# Tuning an antibody Fv against a Shewanella MafI family immunity protein

The starting design was an antibody Fv, a paired heavy and light variable domain, modelled against a largely helical, acidic face of a MafI family immunity protein from Shewanella.

Target sequence: MKAGFKVKNIDEQIRNLLASATCGLSDFDVKNASEFIDHNEFGVAFELICDQLYENESQISSELIADISRIAKLMQLEDNSWSFLKENVG

Starting design: VH: EVQLVESGGGLVQPGGSLRLSCVASGLTLSDYAMSWVRQAPGKGLEWVSAISGSRGRTYYSDSVKGRFTISRDSSMNTLYLQMDSLRVEDTAVYFCARHRPRSKLSGYQLSSYLDYWGQGTLVTVSS VL: QSVVTQPPSVSAAPGQKVTISCSGGSFGPNRRSVSWYQQLPGTAPKLLIYDKNKRPSGIPDRFSGSKSGTSATLDITGLQTGDEADYYCGTLDRSTMSYVFGGGTKLTVL

Computed backbone of the complex, before any changes:
Amino acid sequence: MKAGFKVKNIDEQIRNLLASATCGLSDFDVKNASEFIDHNEFGVAFELICDQLYENESQISSELIADISRIAKLMQLEDNSWSFLKENVG
Amino acid sequence: EVQLVESGGGLVQPGGSLRLSCVASGLTLSDYAMSWVRQAPGKGLEWVSAISGSRGRTYYSDSVKGRFTISRDSSMNTLYLQMDSLRVEDTAVYFCARHRPRSKLSGYQLSSYLDYWGQGTLVTVSS
Amino acid sequence: QSVVTQPPSVSAAPGQKVTISCSGGSFGPNRRSVSWYQQLPGTAPKLLIYDKNKRPSGIPDRFSGSKSGTSATLDITGLQTGDEADYYCGTLDRSTMSYVFGGGTKLTVL
Repeated sequence: MKAGFKVKNIDEQIRNLLASATCGLSDFDVKNASEFIDHNEFGVAFELICDQLYENESQISSELIADISRIAKLMQLEDNSWSFLKENVG
Repeated sequence: EVQLVESGGGLVQPGGSLRLSCVASGLTLSDYAMSWVRQAPGKGLEWVSAISGSRGRTYYSDSVKGRFTISRDSSMNTLYLQMDSLRVEDTAVYFCARHRPRSKLSGYQLSSYLDYWGQGTLVTVSS
Repeated sequence: QSVVTQPPSVSAAPGQKVTISCSGGSFGPNRRSVSWYQQLPGTAPKLLIYDKNKRPSGIPDRFSGSKSGTSATLDITGLQTGDEADYYCGTLDRSTMSYVFGGGTKLTVL
């Protein structure tokens, strides 16, 4: 998985993303995402956050979607790993 | 062309054991979450077990926990279901199926939809 | 509990429309994912609908899905005799990490 390459402070950036996304996620999914981050599975954690925000039909602020997009670019993830969330922006 | 082919079904007595295989071609099994789903004769679909694509976390329905073990062998591109302590109610056609990921990235959690299915293998548990 | 309910059977004439319902607590009221499967006699299930209302490539648009709250529907219009099958809804129940199918609906085209 390409998401494993080193980016400065990527663990802190993904944890901050998780924190800003928690109101759109279940406690179970927050715990799971945090566990993936603890094991340096940053791509998996990112995808879990995005998938479950979409799954829950969570409203996503323009600020949150911008952070998601920025982090995906830093991790060199394909746009389709998050772009489906554009349906939830509001 | 993606194909999933189950094998290893047969007739077995209650309390016996059997190992099912699902051989994949056209995809790399370890990149995806995979499930076993069964269907008793004349009955509906029942999910049995899953294995995730990222770290190989395993999940089981309550009806099979402690008796069945899901696993895979990446070198053989094969999914397995080890079935121990078989009961008459385990009689079913067993399918393997892939959890369709939302993106092209592989290796994350189970999804809500199963896009590729094998044709199934029959397990009959009777005296 | 994690029970997903479908009517056991529906029927209609060729060219008509049917609606198959699916409901249960496993579909959280705010969650979008429900899948529909078609199982023709003697065959493996086939994915018809994912993400409540999306069709895989090759599924004609006379199959459509929707979800509201804990209830989902599959609509089939322009019924053909080849549509006779069992239809199942399904979802991943994330509270238990268990996949759940509805009990199935037998469609008869008269």

All structures and binding effects here were computed rather than measured, and they may be mistaken. Binder residues carry the prefix H: or L: for the heavy or light chain, and target residues have none. Numbering is sequential along each chain and follows no antibody scheme.

CDR-H3 lay against the target's helices, where H:R102 formed salt bridges with D51 and E55, and H:Y108 hydrogen-bonded to D51. In CDR-H2, H:R57 paired with E35. CDR-L1 and CDR-L2 gathered around Y54, E55 and E57, while CDR-L3 reached F28, D29 and Q52. This design was the first running best, the one on which each trial was built and against which it was judged.

## 1. H:S103->D / L:R31->H / L:D51->K

H:S103, in CDR-H3, hydrogen-bonded to E47 and touched N80 and S81. L:R31, in CDR-L1, hydrogen-bonded to Q52 and N56 and rested against E55. L:D51, in CDR-L2, held its negative charge near E55.

The variant ranked far worse and was dropped. It could not be placed reliably on the target. An aspartate beside E47 may have been repelled, but the combined replacements left the cause open.

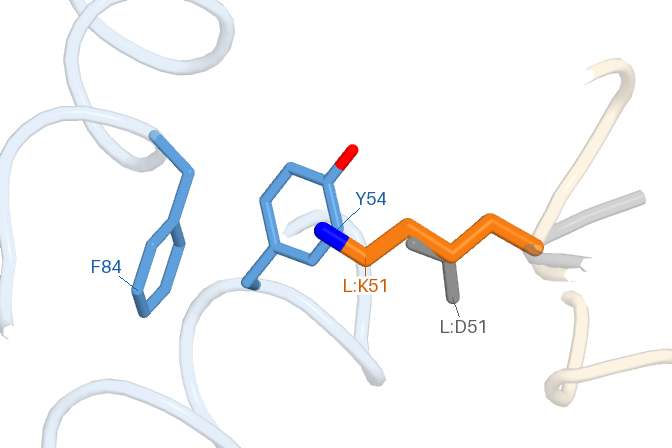
L:D51->K, laid onto the earlier design's pose, with the old side chain gray, the new one orange and target residues Y54 and F84 blue. Throughout, dashed lines are the polar contacts of just the one model drawn; the text goes by what most predictions agree on, which may be fewer bonds.

## 2. L:R32->I

In CDR-L1, L:R32 lay against Y54, E55 and E57. It hydrogen-bonded to Y54, formed a salt bridge with E87 and bonded backbone to backbone with E55.

Isoleucine was predicted to weaken binding greatly, so the starting design stayed. No dependable binding mode emerged. A short hydrocarbon side chain offers neither charge nor hydrogen bonds, and their loss probably removed an anchor.

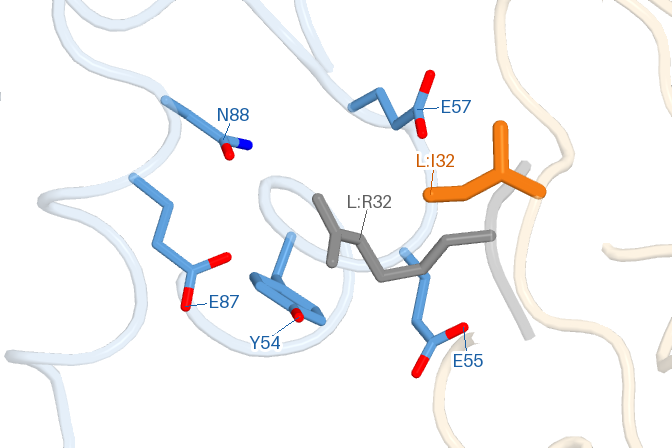
L:R32->I with target residues Y54, E55, E57 and E87.

## 3. H:R55->E / H:L105->F / L:S33->G

H:R55, in CDR-H2, touched E41. H:L105, in CDR-H3, sat against E47 and L77. L:S33, in CDR-L1, hydrogen-bonded to E55 through both side chain and backbone.

This combination came out ahead in the prediction and became the running best. H:F105 reached A3 and G43 as well as E47 and L77, and its backbone bonded to E47. H:E55 had no consistent partner, and L:G33 only grazed E55.

CDR-L1 also changed its hold: L:N30 and the backbone of L:R31 now hydrogen-bonded to E55, while L:R31 gave up its bonds to Q52 and N56. Elsewhere, L:M97 left F28. Glycine's flexibility may have let CDR-L1 settle differently, but no single replacement could be credited.

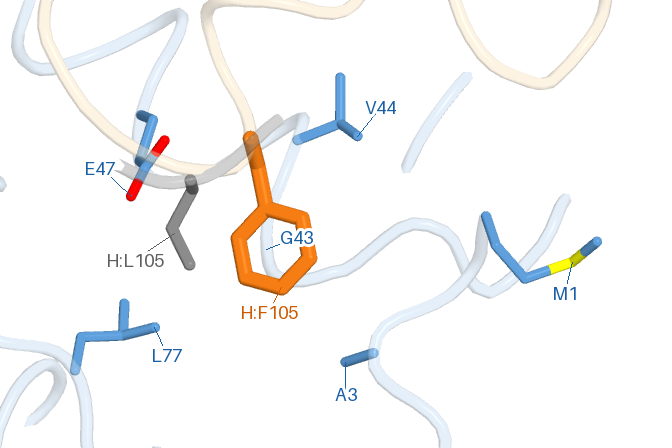
H:L105->F, with the old binder laid onto the new pose, among target residues A3, G43, E47 and L77.

## 4. H:S103->F

In the new running best, H:S103 hydrogen-bonded to E47 and touched S81.

Predicted affinity was about the same, and serine was kept. The ring lay against E47, S81 and F84, so the added aromatic contact may have offset the lost hydrogen bond.

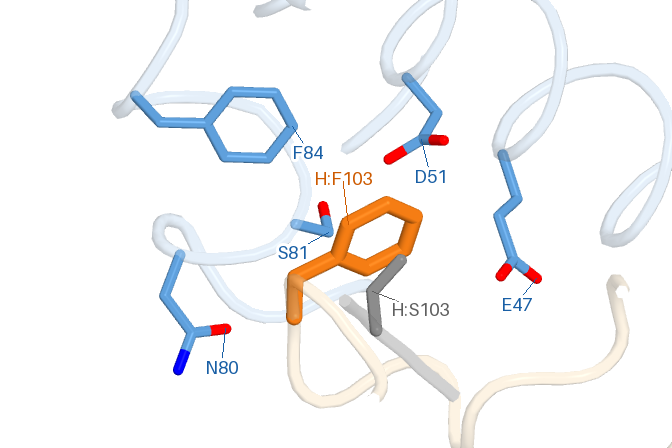
H:S103->F with target residues E47, S81 and F84.

## 5. H:F105->R

H:F105 covered A3, G43, E47 and L77, with a backbone hydrogen bond to E47.

The variant ranked about level, leaving the running best unchanged. Arginine only brushed E47 and E78, and H:Q109 lost touch with F36. Either the ring's contacts were worth little, or attraction to the nearby glutamates made up for them.

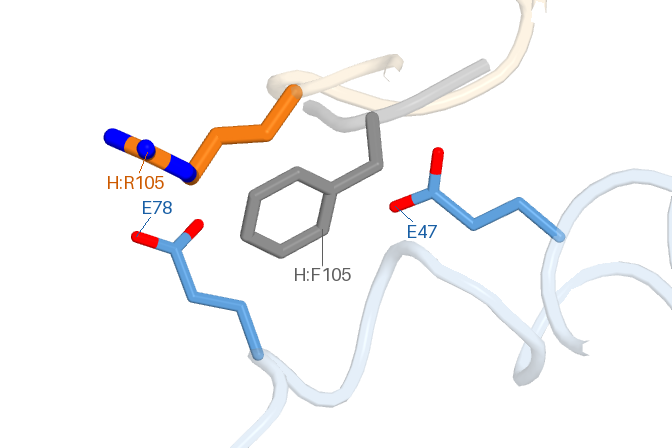
H:F105->R, with the old binder laid onto the new pose, beside target residues E47 and E78.

## 6. L:R32->I

The replacement from trial 2 was now made in the updated design. Here L:R32 still lay along Y54, E55 and E57 and bonded to the E55 backbone, but its salt bridge was with E57.

Isoleucine underperformed in silico and was not kept. It touched the same residues without the salt bridge or backbone bond. L:N30 and L:R31 also lost their bonds to E55, although L:G33 gained one. Both trials suggested that this position needed polar interactions as well as surface contact, with the size of the penalty depending on the surrounding design.

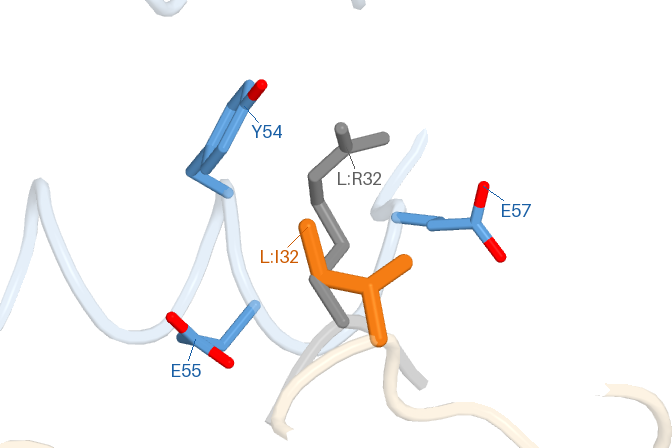
L:R32->I with target residues Y54, E55 and E57.

## 7. H:S103->I

Isoleucine took the place of the serine that bonded to E47 and touched S81.

Predicted affinity was lower, so serine stayed. Isoleucine met E47, S81 and F84, just as phenylalanine had, so the local contacts did not explain the difference. Its branching near the backbone may have strained the loop. In CDR-L1, L:N30 left E55, and L:R31 traded its backbone bond for side-chain interactions with Q52, E55 and N56.

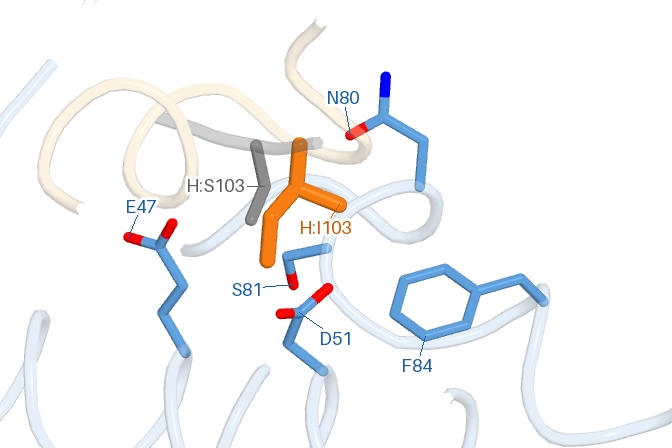
H:S103->I with target residues E47, S81 and F84.

## 8. L:K54->W

L:K54, in CDR-L2, made a hydrogen bond to Y54.

The variant came out far behind in the prediction and was discarded. Tryptophan made only glancing contact with Y54, and the bonds from L:N30 and L:R31 to E55 disappeared. The large, rigid ring may have disturbed the seating of the light chain.

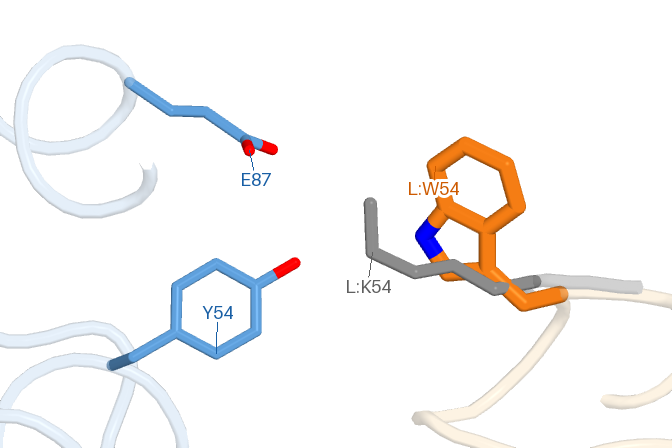
L:K54->W with target residues Y54 and E87.

## 9. L:R31->I

L:R31 rested against N56 and E57 and bonded backbone to backbone with E55.

This replacement was predicted to weaken binding and was not carried forward. Isoleucine kept only a faint contact with E57, while L:N30 left E55 and L:S95 left F28. Arginine's reach and charge probably helped hold the loop against this acidic patch, which would explain how a side-chain change cost a backbone bond.

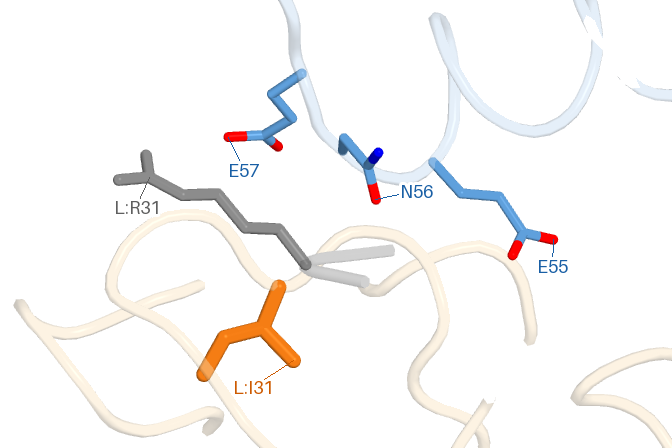
L:R31->I with target residues E55, N56 and E57.

## 10. L:D51->H

L:D51 sat close to E55, one negative charge beside another.

Histidine ranked worse, and aspartate remained. The new ring touched Y54 and E55, and L:K54 lost its hydrogen bond to Y54. These contacts did not clearly explain the result. Aspartate may have helped organize the binder's nearby basic side chains, so an apparent repulsion was not necessarily a net cost.

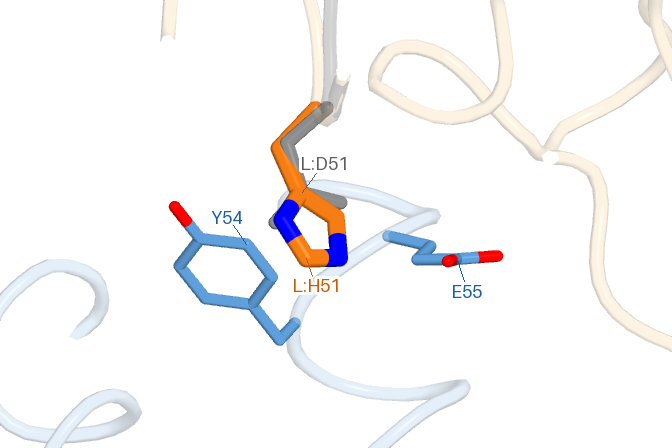
L:D51->H with target residues Y54 and E55.

## 11. H:Q109->I

H:Q109, in CDR-H3, leaned against F36.

Predicted affinity was far lower, and glutamine was retained. Isoleucine lay against L48 and D51 instead, and L:N30 and L:R31 again lost their bonds to E55. A branched, nonpolar group beside D51 may have crowded that carboxylate or shielded it from water without offering a polar partner.

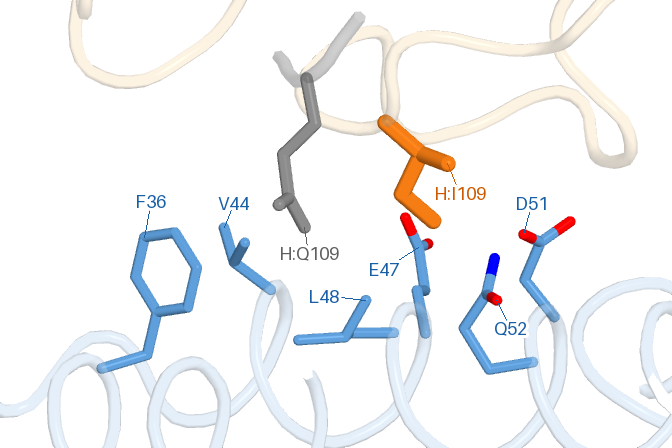
H:Q109->I with target residues F36, L48 and D51.

## 12. L:R94->S

From CDR-L3, L:R94 formed a salt bridge with D29 and both touched and hydrogen-bonded to Q52.

Serine underperformed in silico, so the running best stood. The new residue found no lasting partner. H:Q109 left F36 and L:N30 left E55, although L:R31 gained interactions with Q52 and E55. Serine was probably too short to span the gap, and it had no charge to offer D29.

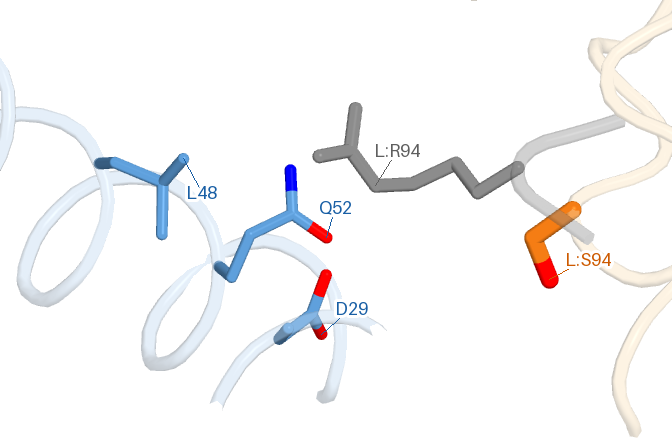
L:R94->S with target residues D29, L48 and Q52.

## 13. L:K54->N

Asparagine replaced the CDR-L2 lysine that hydrogen-bonded to Y54.

The two designs came out about even in the prediction, and lysine stayed. Asparagine scarcely reached Y54. H:S106, H:G107 and H:Y108 gained contacts with E47, while H:R102 sat less closely against D51. Since both asparagine and tryptophan gave up the Y54 bond and the positive charge, the penalty in trial 8 more likely came from tryptophan's bulk.

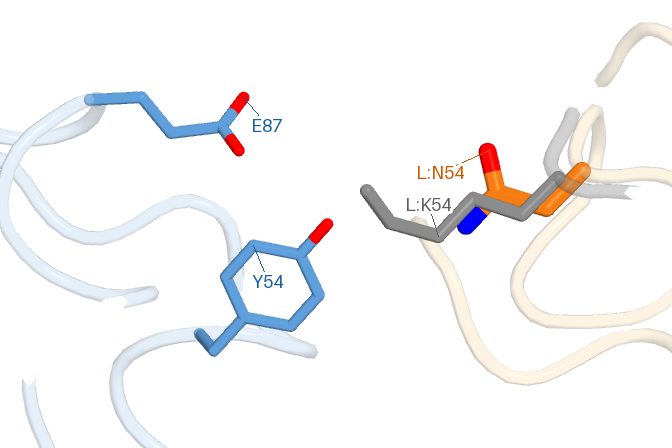
L:K54->N with target residues Y54 and E87.

## 14. H:S106->R

H:S106, in CDR-H3, hydrogen-bonded to E47 through its backbone.

Arginine was predicted to strengthen binding, and this variant became the running best. The new residue only skimmed E47 and L77, and H:Q109 lost contact with F36, so direct contacts did not account for the gain. Longer-range attraction between the added positive charge and the acidic surface was one plausible reason.

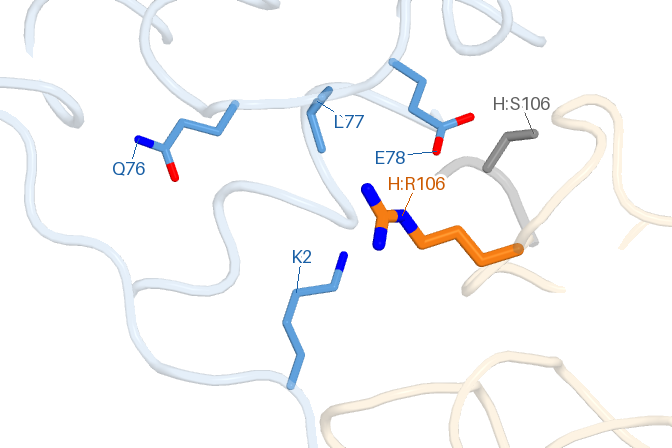
H:S106->R, with the old binder laid onto the new pose, near target residues K2, Q76, L77 and E78.

## 15. L:N30->Y / L:R32->K / L:S95->L

L:N30 hydrogen-bonded to Q52 and E55. L:R32 lay along Y54, E55 and E57, with a backbone bond to E55 and a salt bridge to E57. L:S95, in CDR-L3, touched F28.

The combination ranked far worse and was set aside. Its position on the target was too uncertain for contacts to be read. Lysine preserved the positive charge, so the loss may have reflected altered shape or hydrogen bonding, though it could not be assigned to one replacement.

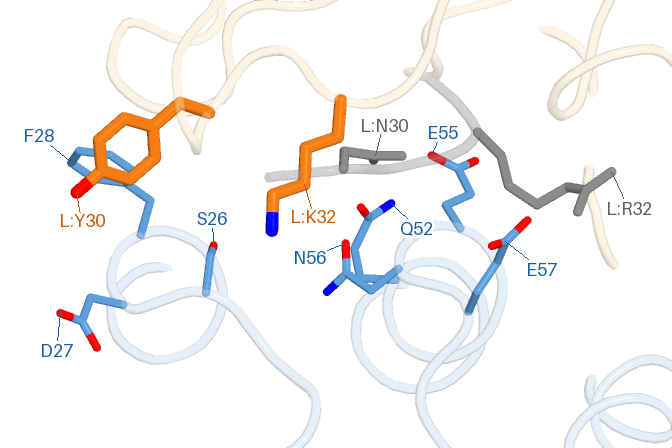
L:R32->K and L:N30->Y, laid onto the earlier design's pose, with target residues F28, Q52, E55 and E57.

## 16. H:Q109->F / L:R31->M / L:R94->Y

H:Q109 now sat against E47 and L48. L:R31 touched N56 and E57 and bonded to the E55 backbone, while L:R94 engaged D29 and Q52.

The variant underperformed heavily in silico and was not kept. The binder shifted on the target, with H:F109 against V44, E47 and L48, and L:Y94 against F36 and L48. L:M31 had no stable contact, L:N30 lost its bonds to Q52 and E55, and H:Y113 left E55. The new nonpolar contacts apparently could not repay the loss of charge and hydrogen bonds.

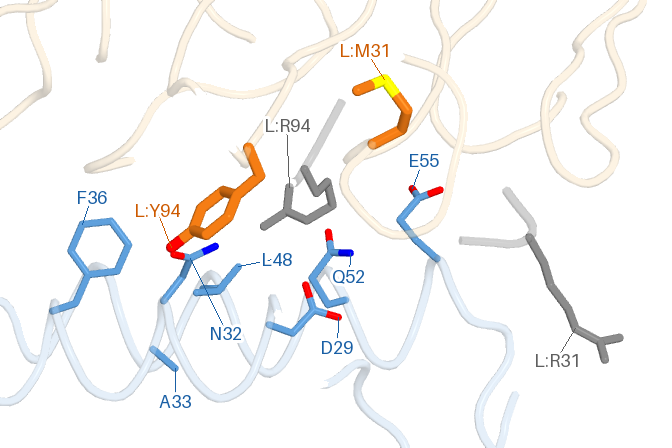
L:R94->Y and L:R31->M with target residues D29, F36, L48, Q52 and E55.

## The best design and what the target favored

The best design came from trial 14 and carried H:R55->E / H:L105->F / H:S106->R / L:S33->G. It ranked far better than the start, and its interface was predicted with confidence.

Final design: VH: EVQLVESGGGLVQPGGSLRLSCVASGLTLSDYAMSWVRQAPGKGLEWVSAISGSEGRTYYSDSVKGRFTISRDSSMNTLYLQMDSLRVEDTAVYFCARHRPRSKFRGYQLSSYLDYWGQGTLVTVSS VL: QSVVTQPPSVSAAPGQKVTISCSGGSFGPNRRGVSWYQQLPGTAPKLLIYDKNKRPSGIPDRFSGSKSGTSATLDITGLQTGDEADYYCGTLDRSTMSYVFGGGTKLTVL

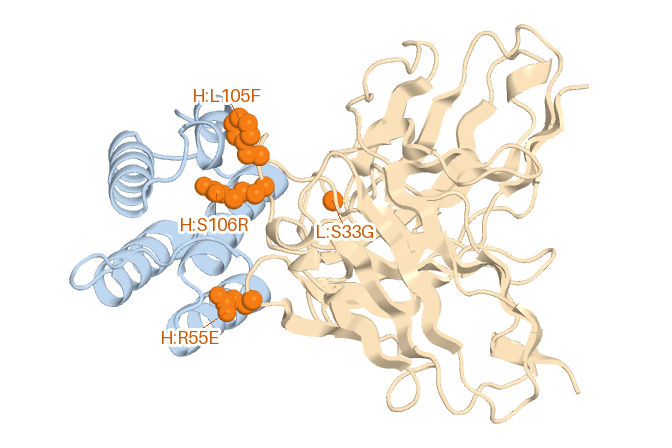
The whole final complex, with the target pale blue, the binder pale orange and the side chains that differ from the start as orange spheres.

The predictions favored long, positively charged side chains facing this acidic surface. Single replacements supported L:R31 and L:R32 around E55 and E57, L:R94 at D29 and Q52, and H:R106 despite its sparse contacts. The final model also paired H:R57 with E35 and E41, H:R102 with D51 and E55, and L:K52 with E57, though those positions were never varied. Charge was not the whole story, since the best design included H:E55, and L:D51 ranked better than histidine.

The predictions also favored keeping CDR-L1 hydrogen-bonded to E55 through L:N30 and the loop's backbone, an arrangement lost in many lower-ranked variants. Flexible, polar glutamine was preferred at H:109. There was more freedom at H:103 (serine or phenylalanine), H:105 (phenylalanine or arginine) and L:54 (lysine or asparagine).

The changes to avoid, according to the predictions, were isoleucine at L:31, L:32, H:103 or H:109, a bulky ring at L:54, and a short, neutral side chain at L:94. On this target, trading a polar interaction for nonpolar contact did not by itself raise predicted affinity.